Designing a minibinder for a DUF3168 domain-containing protein

The target is a DUF3168 domain-containing protein, with this sequence: MLTLNDIRGYIAGLGIADGKNVYIGKLNNKKDRSIGVYHRQGSGPPVMALGGYDYSSYDIRRISLLIHWDKDVRTSEQAAYGLYEKLKNVSSLSIGDTPINCIILQVPEPVDVGTDDNGVYEYVIWLDFVYQRK

The binder starts as: GPDEIETPEEIRIVREALREYLAAFEANGGIFSPAVFRRFRRTLRRASKRAHRLVREKMRSLLGLDVPEAARALAAFLRELLRARRAQ

Predicted starting complex, target first:
Amino acid sequence: MLTLNDIRGYIAGLGIADGKNVYIGKLNNKKDRSIGVYHRQGSGPPVMALGGYDYSSYDIRRISLLIHWDKDVRTSEQAAYGLYEKLKNVSSLSIGDTPINCIILQVPEPVDVGTDDNGVYEYVIWLDFVYQRK
Amino acid sequence: GPDEIETPEEIRIVREALREYLAAFEANGGIFSPAVFRRFRRTLRRASKRAHRLVREKMRSLLGLDVPEAARALAAFLRELLRARRAQ
């Protein structure tokens, strides 16, 4: 089963943010140049493939990424769009021992949500990991 | 008007931005568009820091929802903001 922490590790390994600044859940210590990894609600039980699907079962892990960067608009945009491009250009992926069938980006670009009260720029990326159950 | 009301000009600009976003959202079949949202957010920030903050906090509160549900919840919230800011 692909866990939120497995995905955090994958995101950390992409090298956009320092790995110690990639968080899961309700991590309240938001340092500059951080990425939060959040579970996203989805439809009910996994849709089972009928007829046309590979008989290896699959599941979907739905994710929201919150990029909380810094007070510089240029570096913040570069971080968010750089992360998006890395996710878009994945051709083959396993996270640990879990093969990933595909990544579905639920938006065509990062969502610019502006700055927090301290002037720190934030972006959101919505994406799904389709993976094989073991 | 009442205490803590934005200036009449700020109210007008915010109302028009809200109407434009909601119309674009409906015209796009209820599908969220980052480009449309970015234009809307930029207009809000220039016109009303308070309105911009409210929308940003709403977006953050929606991180756990599926995308279509988040988009609809945002639209519902913006409709409420529009009602609260109707011209007198």

The structures and binding effects described here, however believable, are computed rather than measured.

Trial 1. Problem: What does the mutation V67Y, in the binder's fourth helix, do? Solution: Predicted affinity falls sharply. Tyrosine keeps valine's contacts with target Q106 and W126 and also reaches V107, but binder F32 and P34 lose their contacts with target W126 and V107, respectively. The larger ring may be displacing its neighbours. The starting design remains the parent sequence.

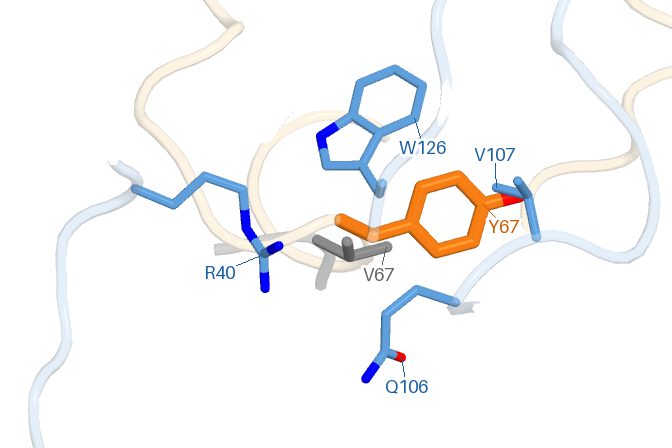
V67Y near target Q106, V107 and W126, with the old side chain gray, the new one orange and target residues blue. Throughout, dashed lines are the polar contacts of just the one model drawn; some don't hold up in repeat predictions, and the text doesn't count them.

Trial 2. Problem: Suppose M59S in helix 3 accompanies L65A in the following loop. What happens? Solution: The variant is predicted to bind far worse and cannot be placed reliably on the target. Binder M59 lies against target V113 and W126, whereas L65 only grazes target R40 and Q41. Putting a small polar serine on a hydrophobic patch is the likelier cause, though the mutations are not separated.

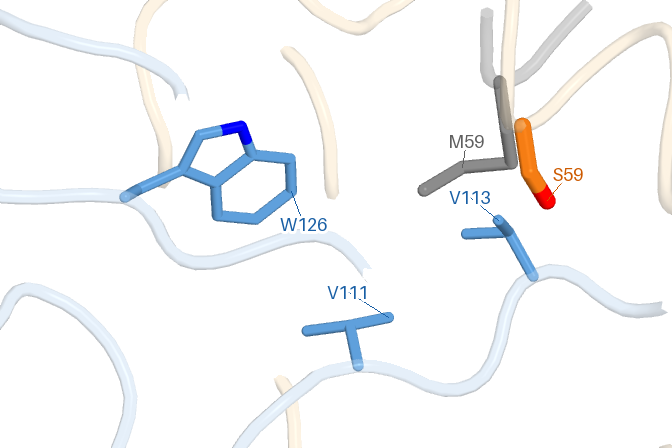
M59S beside target V111, V113 and W126.

Trial 3. Problem: How do L54E in helix 3 and L78V in helix 4 fare together? Solution: Predicted affinity rises, and both enter the parent sequence. Neither position touches the target consistently, before or after, so contacts do not explain the gain. An effect on the binder's own helices is possible, from either mutation or both.

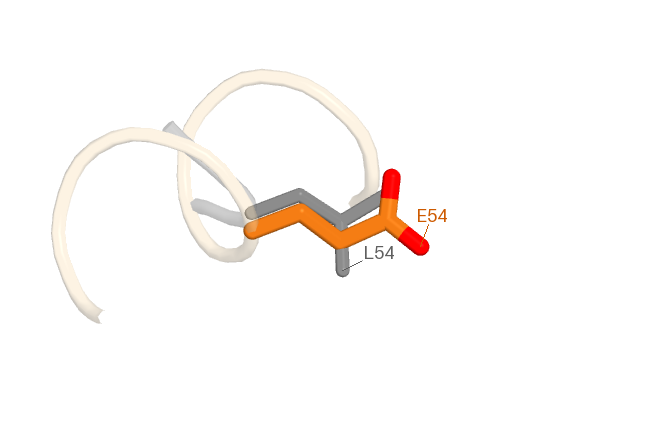
L54E, with no target residue near enough to draw.

Trial 4. Problem: What follows from F32D, in the loop before helix 2, combined with F37L within that helix? Solution: Predicted affinity plunges, and no dependable bound arrangement emerges. In the parent sequence, F32 covers target V111 and W126, and F37 meets target V111 and V113. A charged aspartate probably suits this nonpolar surface poorly, while leucine offers less area than a ring. Either could be responsible.

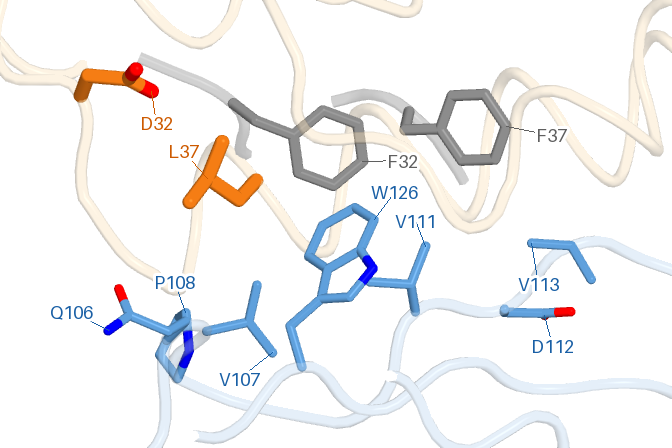
F32D and F37L laid onto the earlier design's pose, near target V111, V113 and W126.

Trial 5. Problem: What if helix 3 receives M59F alone? Solution: This design is predicted to bind better and becomes the parent sequence. Methionine touches target V113 and W126; phenylalanine keeps these and adds V111 and V124. The broad, rigid ring seems to cover the hydrophobic face of the target's strands more fully. That apparently outweighs binder F37 parting from target V113, and binder L63 no longer packing against target S64.

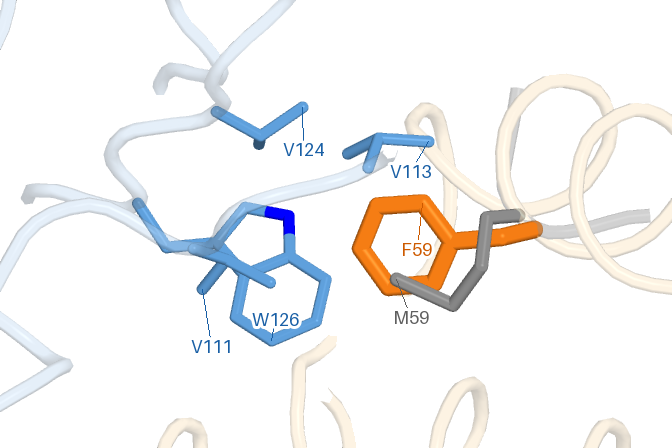
M59F among target V111, V113, V124 and W126.

Trial 6. Problem: Does A70G in helix 4 make a difference? Solution: Predicted affinity is essentially unchanged, and the parent sequence keeps A70. Neither residue has a lasting contact with the target. Elsewhere, binder R56 gains a hydrogen bond to the backbone of target V113 and binder L63 reaches target W126, while binder D66 loses its salt bridge to target R40. These shifts may cancel.

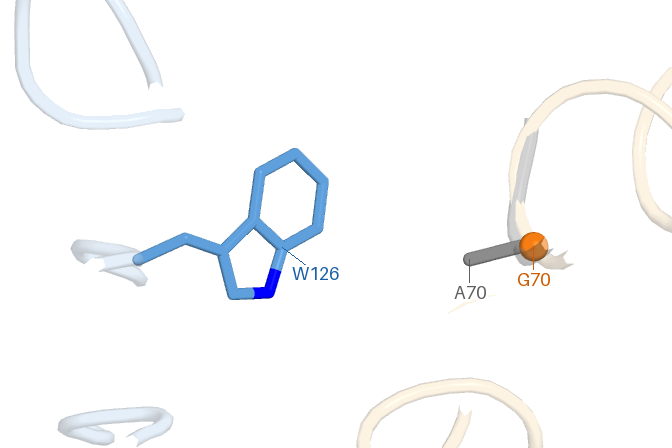
A70G with target W126.

Trial 7. Problem: Where do P34L and R41I, both in helix 2, take the design? Solution: It is predicted to bind worse, so neither is kept. Binder P34 nestles against target V107, P108, E109 and V111, and leucine loses V107. Binder R41 by now simply rests on target V113, which isoleucine hardly reaches. Compact proline may fit that target loop better, but the cost cannot be assigned to one mutation.

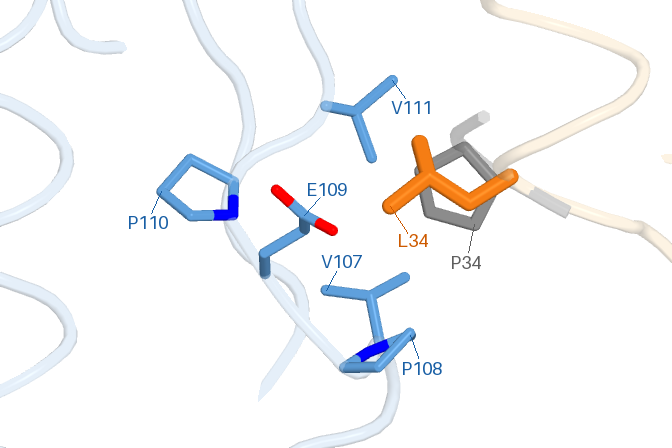
P34L beside the target stretch from V107 to V111.

Trial 8. Problem: What comes of placing two tyrosines in helix 3, F59Y and L63Y? Solution: Predicted affinity falls steeply, leaving no trustworthy model of the complex. Binder F59 sits among target V111, V113, V124 and W126, where an added hydroxyl could be buried without a partner. Binder L63 touches target V124 and makes a backbone hydrogen bond to target S64, and a bulkier ring might crowd that spot.

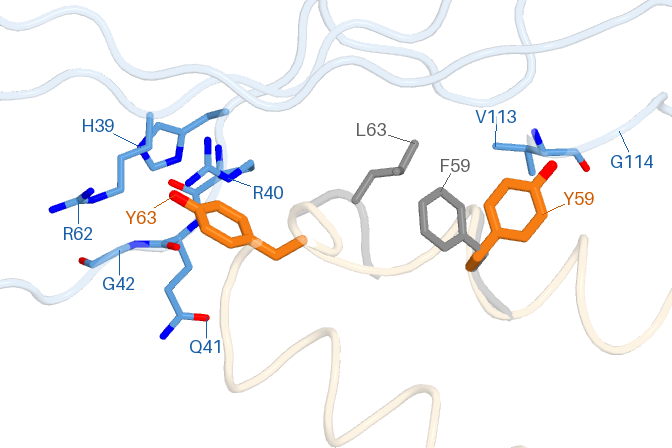
L63Y and F59Y laid onto the earlier design's pose, with target residues including H39, R40, Q41 and V113.

Trial 9. Problem: How does the binder respond to F59M together with D66H, in the loop before helix 4? Solution: Its predicted affinity falls. Of the ring's partners, methionine retains only target W126. Histidine preserves the backbone hydrogen bond with target Q41 but gives up the salt bridge to target R40. Undoing trial 5 could account for the decline, so the cost of D66H is uncertain.

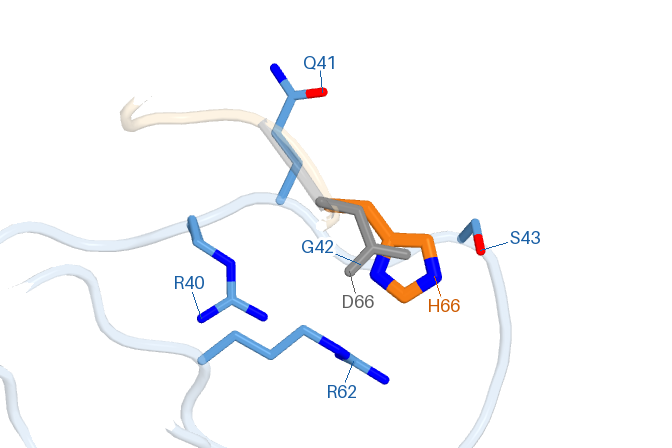
D66H near target R40, Q41, G42 and S43.

Trial 10. Problem: And if those positions receive F59Y and D66E? Solution: The variant is predicted to bind much worse, with no convincing placement on the target. Glutamate keeps the charge that pairs with target R40, although its extra length may disturb the loop. F59Y also appears in trial 8, which casts suspicion on a hydroxyl in the hydrophobic patch, but neither trial isolates it.

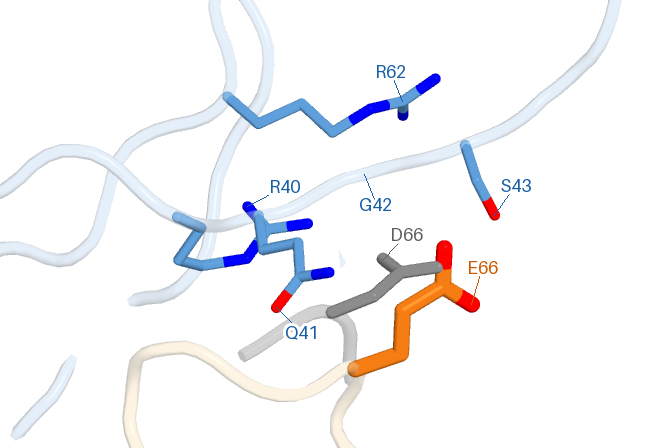
D66E laid onto the earlier design's pose, near target R40, Q41, G42 and S43.

Trial 11. Problem: What is the effect of R39E and R41M in helix 2? Solution: The pair raises predicted affinity and joins the parent sequence. Position 39 has no stable target contact either way, and methionine lies against target V113 as arginine does. Binder H52 gains a hydrogen bond to that valine's backbone, and binder L63 again packs against target S64. An uncharged, flexible chain may suit V113, though R39E could also contribute.

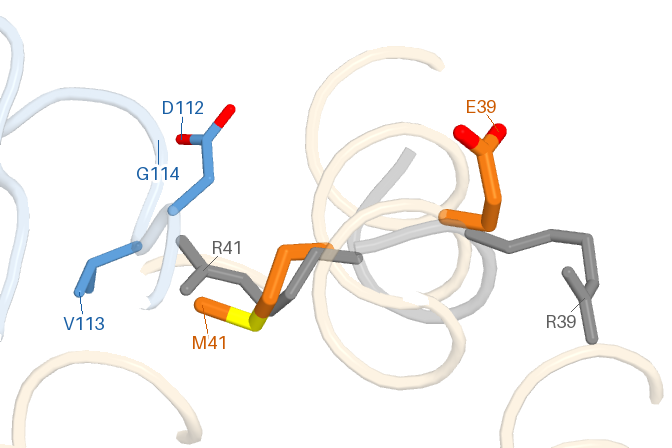
R41M and R39E with target D112, V113 and G114.

Trial 12. Problem: What happens when that methionine is shortened by M41V? Solution: The design is predicted to bind about equally well, and M41 stays. Valine only skims target D112, V113 and G114, so methionine's packing against V113 appears dispensable. This cautions against crediting the previous gain to that contact, or blaming the loss in trial 7 on R41I alone.

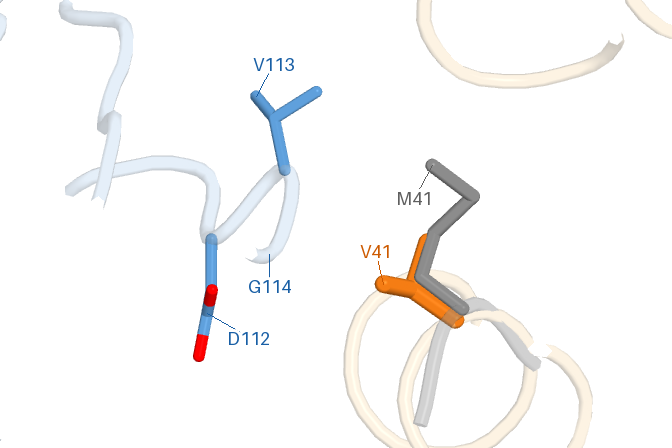
M41V opposite target D112, V113 and G114.

Trial 13. Problem: How does R38F in helix 2 compare with the parent sequence? Solution: It is predicted to bind far worse. Phenylalanine still touches target D112 but cannot replace arginine's salt bridge with target E109. The bridge from binder R42 to target D112 disappears too. These acidic residues seem to need a positive partner, for which packing is a poor substitute.

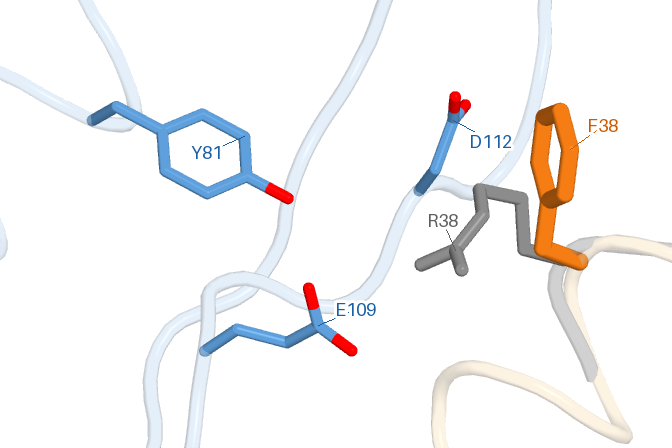
R38F near target Y81, E109 and D112.

Trial 14. Problem: What does F37L do on its own? Solution: Predicted affinity drops a long way. Leucine still meets target V111, as phenylalanine does, and the only contact lost is between binder R56 and target V113. The contacts barely explain so large an effect; perhaps the ring's size and shape support the surrounding interface.

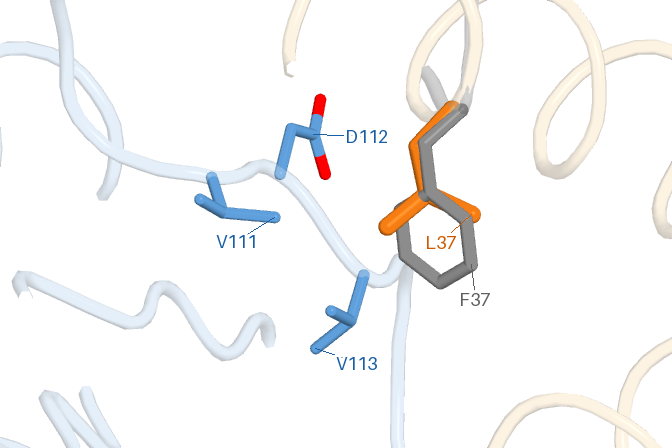
F37L beside target V111, D112 and V113.

Trial 15. Problem: Consider K49L in helix 3 with L65E in the next loop. What results? Solution: Predicted affinity holds level, and neither is adopted. Position 49 makes no persistent target contact, and position 65 merely brushes target R40 and Q41 with either side chain. The new glutamate forms no salt bridge with R40, a reminder that nearby opposite charges need not pair.

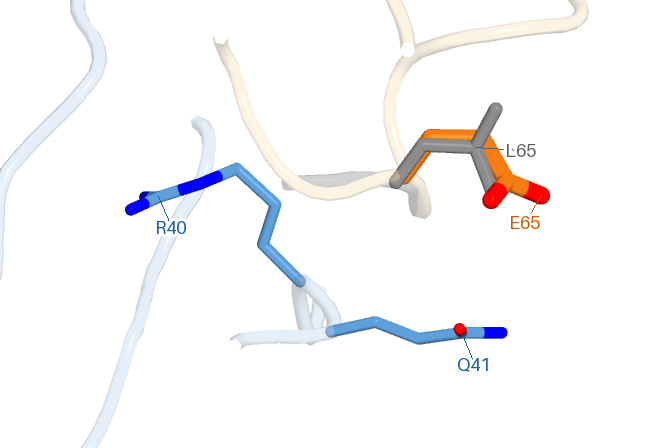
L65E next to target R40 and Q41.

Trial 16. Problem: What about reversing a charge in helix 2 with R38E? Solution: A large fall in predicted affinity follows. The salt bridge with target E109 gives way to neighbouring negative charges, and binder P34 loses target V107, P108 and E109. Repulsion plausibly loosens this region, despite glutamate's new hydrogen bond to the backbone of target D112. As with R38F, the positive charge appears to be missed.

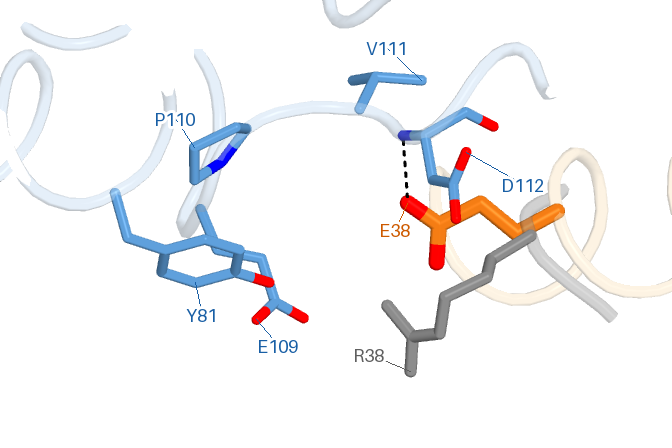
R38E with target Y81, E109, P110, V111 and D112.

Trial 17. Problem: How does the design fare when F37A trims the side chain to a methyl group? Solution: It is predicted to bind much worse. Alanine no longer reaches target V111, and binder H52 and R56 lose their contacts with target V113. Since leucine is also costly here, the position seems to need the full ring, beyond simply being nonpolar.

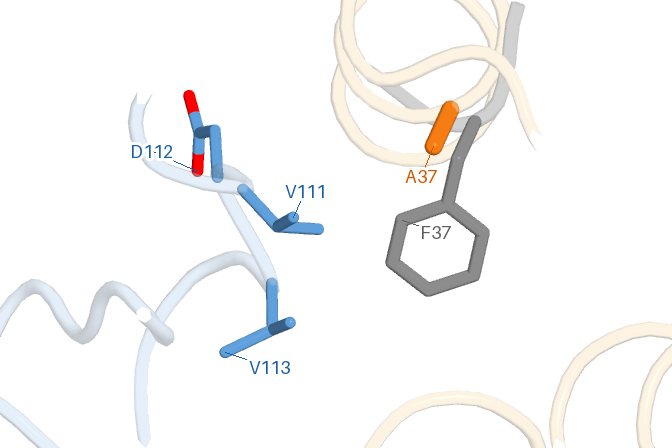
F37A facing target V111, D112 and V113.

Trial 18. Problem: What changes with H52F in helix 3? Solution: Predicted affinity scarcely moves, so H52 remains. Phenylalanine stays against target G114 but cannot make histidine's hydrogen bond to the backbone of target V113. Meanwhile, binder R56 switches its salt bridge from target D117 to E122. The hydrogen bond appears either minor or readily compensated.

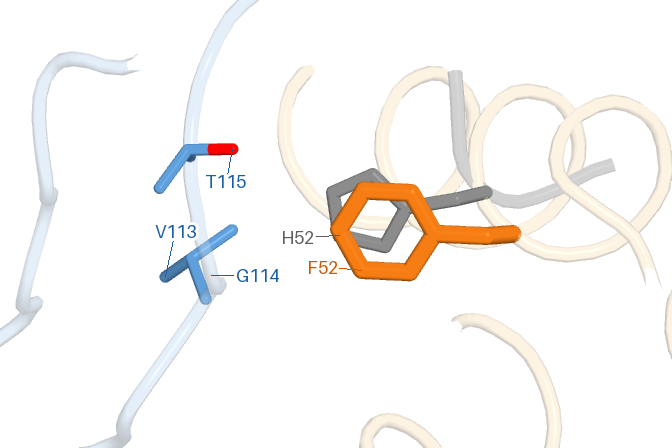
H52F alongside target V113, G114 and T115.

Trial 19. Problem: What do R45K in helix 2 and L63Y in helix 3 do together? Solution: Predicted affinity falls heavily, and the parent sequence stands. Lysine loses arginine's hydrogen bond and packing with target T115. Tyrosine keeps leucine's interactions with target S64 but leaves V124 for target L27 and Y38. The shorter reach at position 45, the redirected bulk at 63, or both may be responsible.

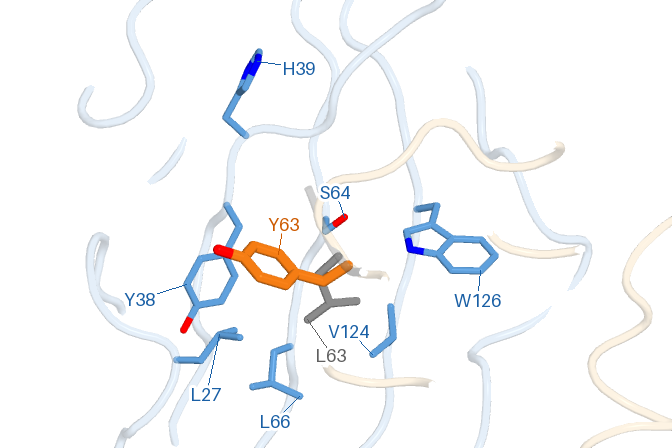
L63Y among target residues including L27, Y38, S64 and V124.

The best design overall carries R39E, R41M, L54E, M59F and L78V. Its interface is modelled with confidence, and it is predicted to bind far better than the starting design. Its sequence is: GPDEIETPEEIRIVREALREYLAAFEANGGIFSPAVFREFMRTLRRASKRAHREVREKFRSLLGLDVPEAARALAAFVRELLRARRAQ

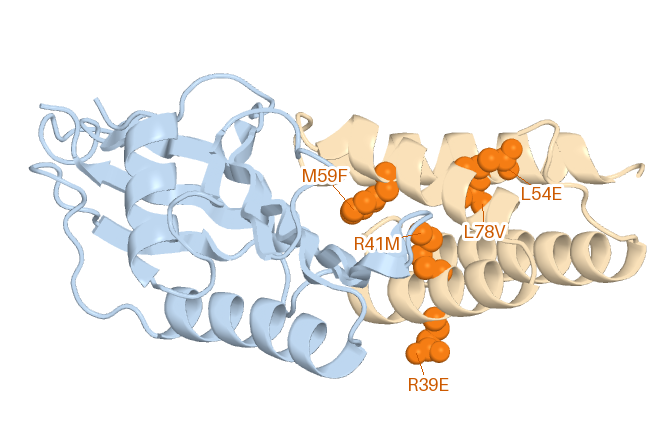
The whole final complex, with the target pale blue, the binder pale orange and side chains that differ from the start as orange spheres.

What, then, does this target want? The predictions favor hydrophobic cover for target V111, V113, V124 and W126. Phenylalanine at binder positions 59 and 37 has the clearest support, since single mutations show it outperforming methionine at 59 and both leucine and alanine at 37. Binder F32, P34 and L63 border this patch and look worth keeping, although they are changed only in pairs. At binder position 67, compact valine is strongly preferred to tyrosine.

Around that core, the predictions favor arginine at binder position 38, facing target E109. With less certainty, they support keeping binder R45 against target T115 and binder D66 along the target loop from Q41 to S43. Binder positions 41, 49, 52, 65 and 70 each tolerate some change. The predictions argue against shrinking F37, removing or reversing the charge of R38, and probably against a hydroxyl at binder position 59 or a tyrosine at 63.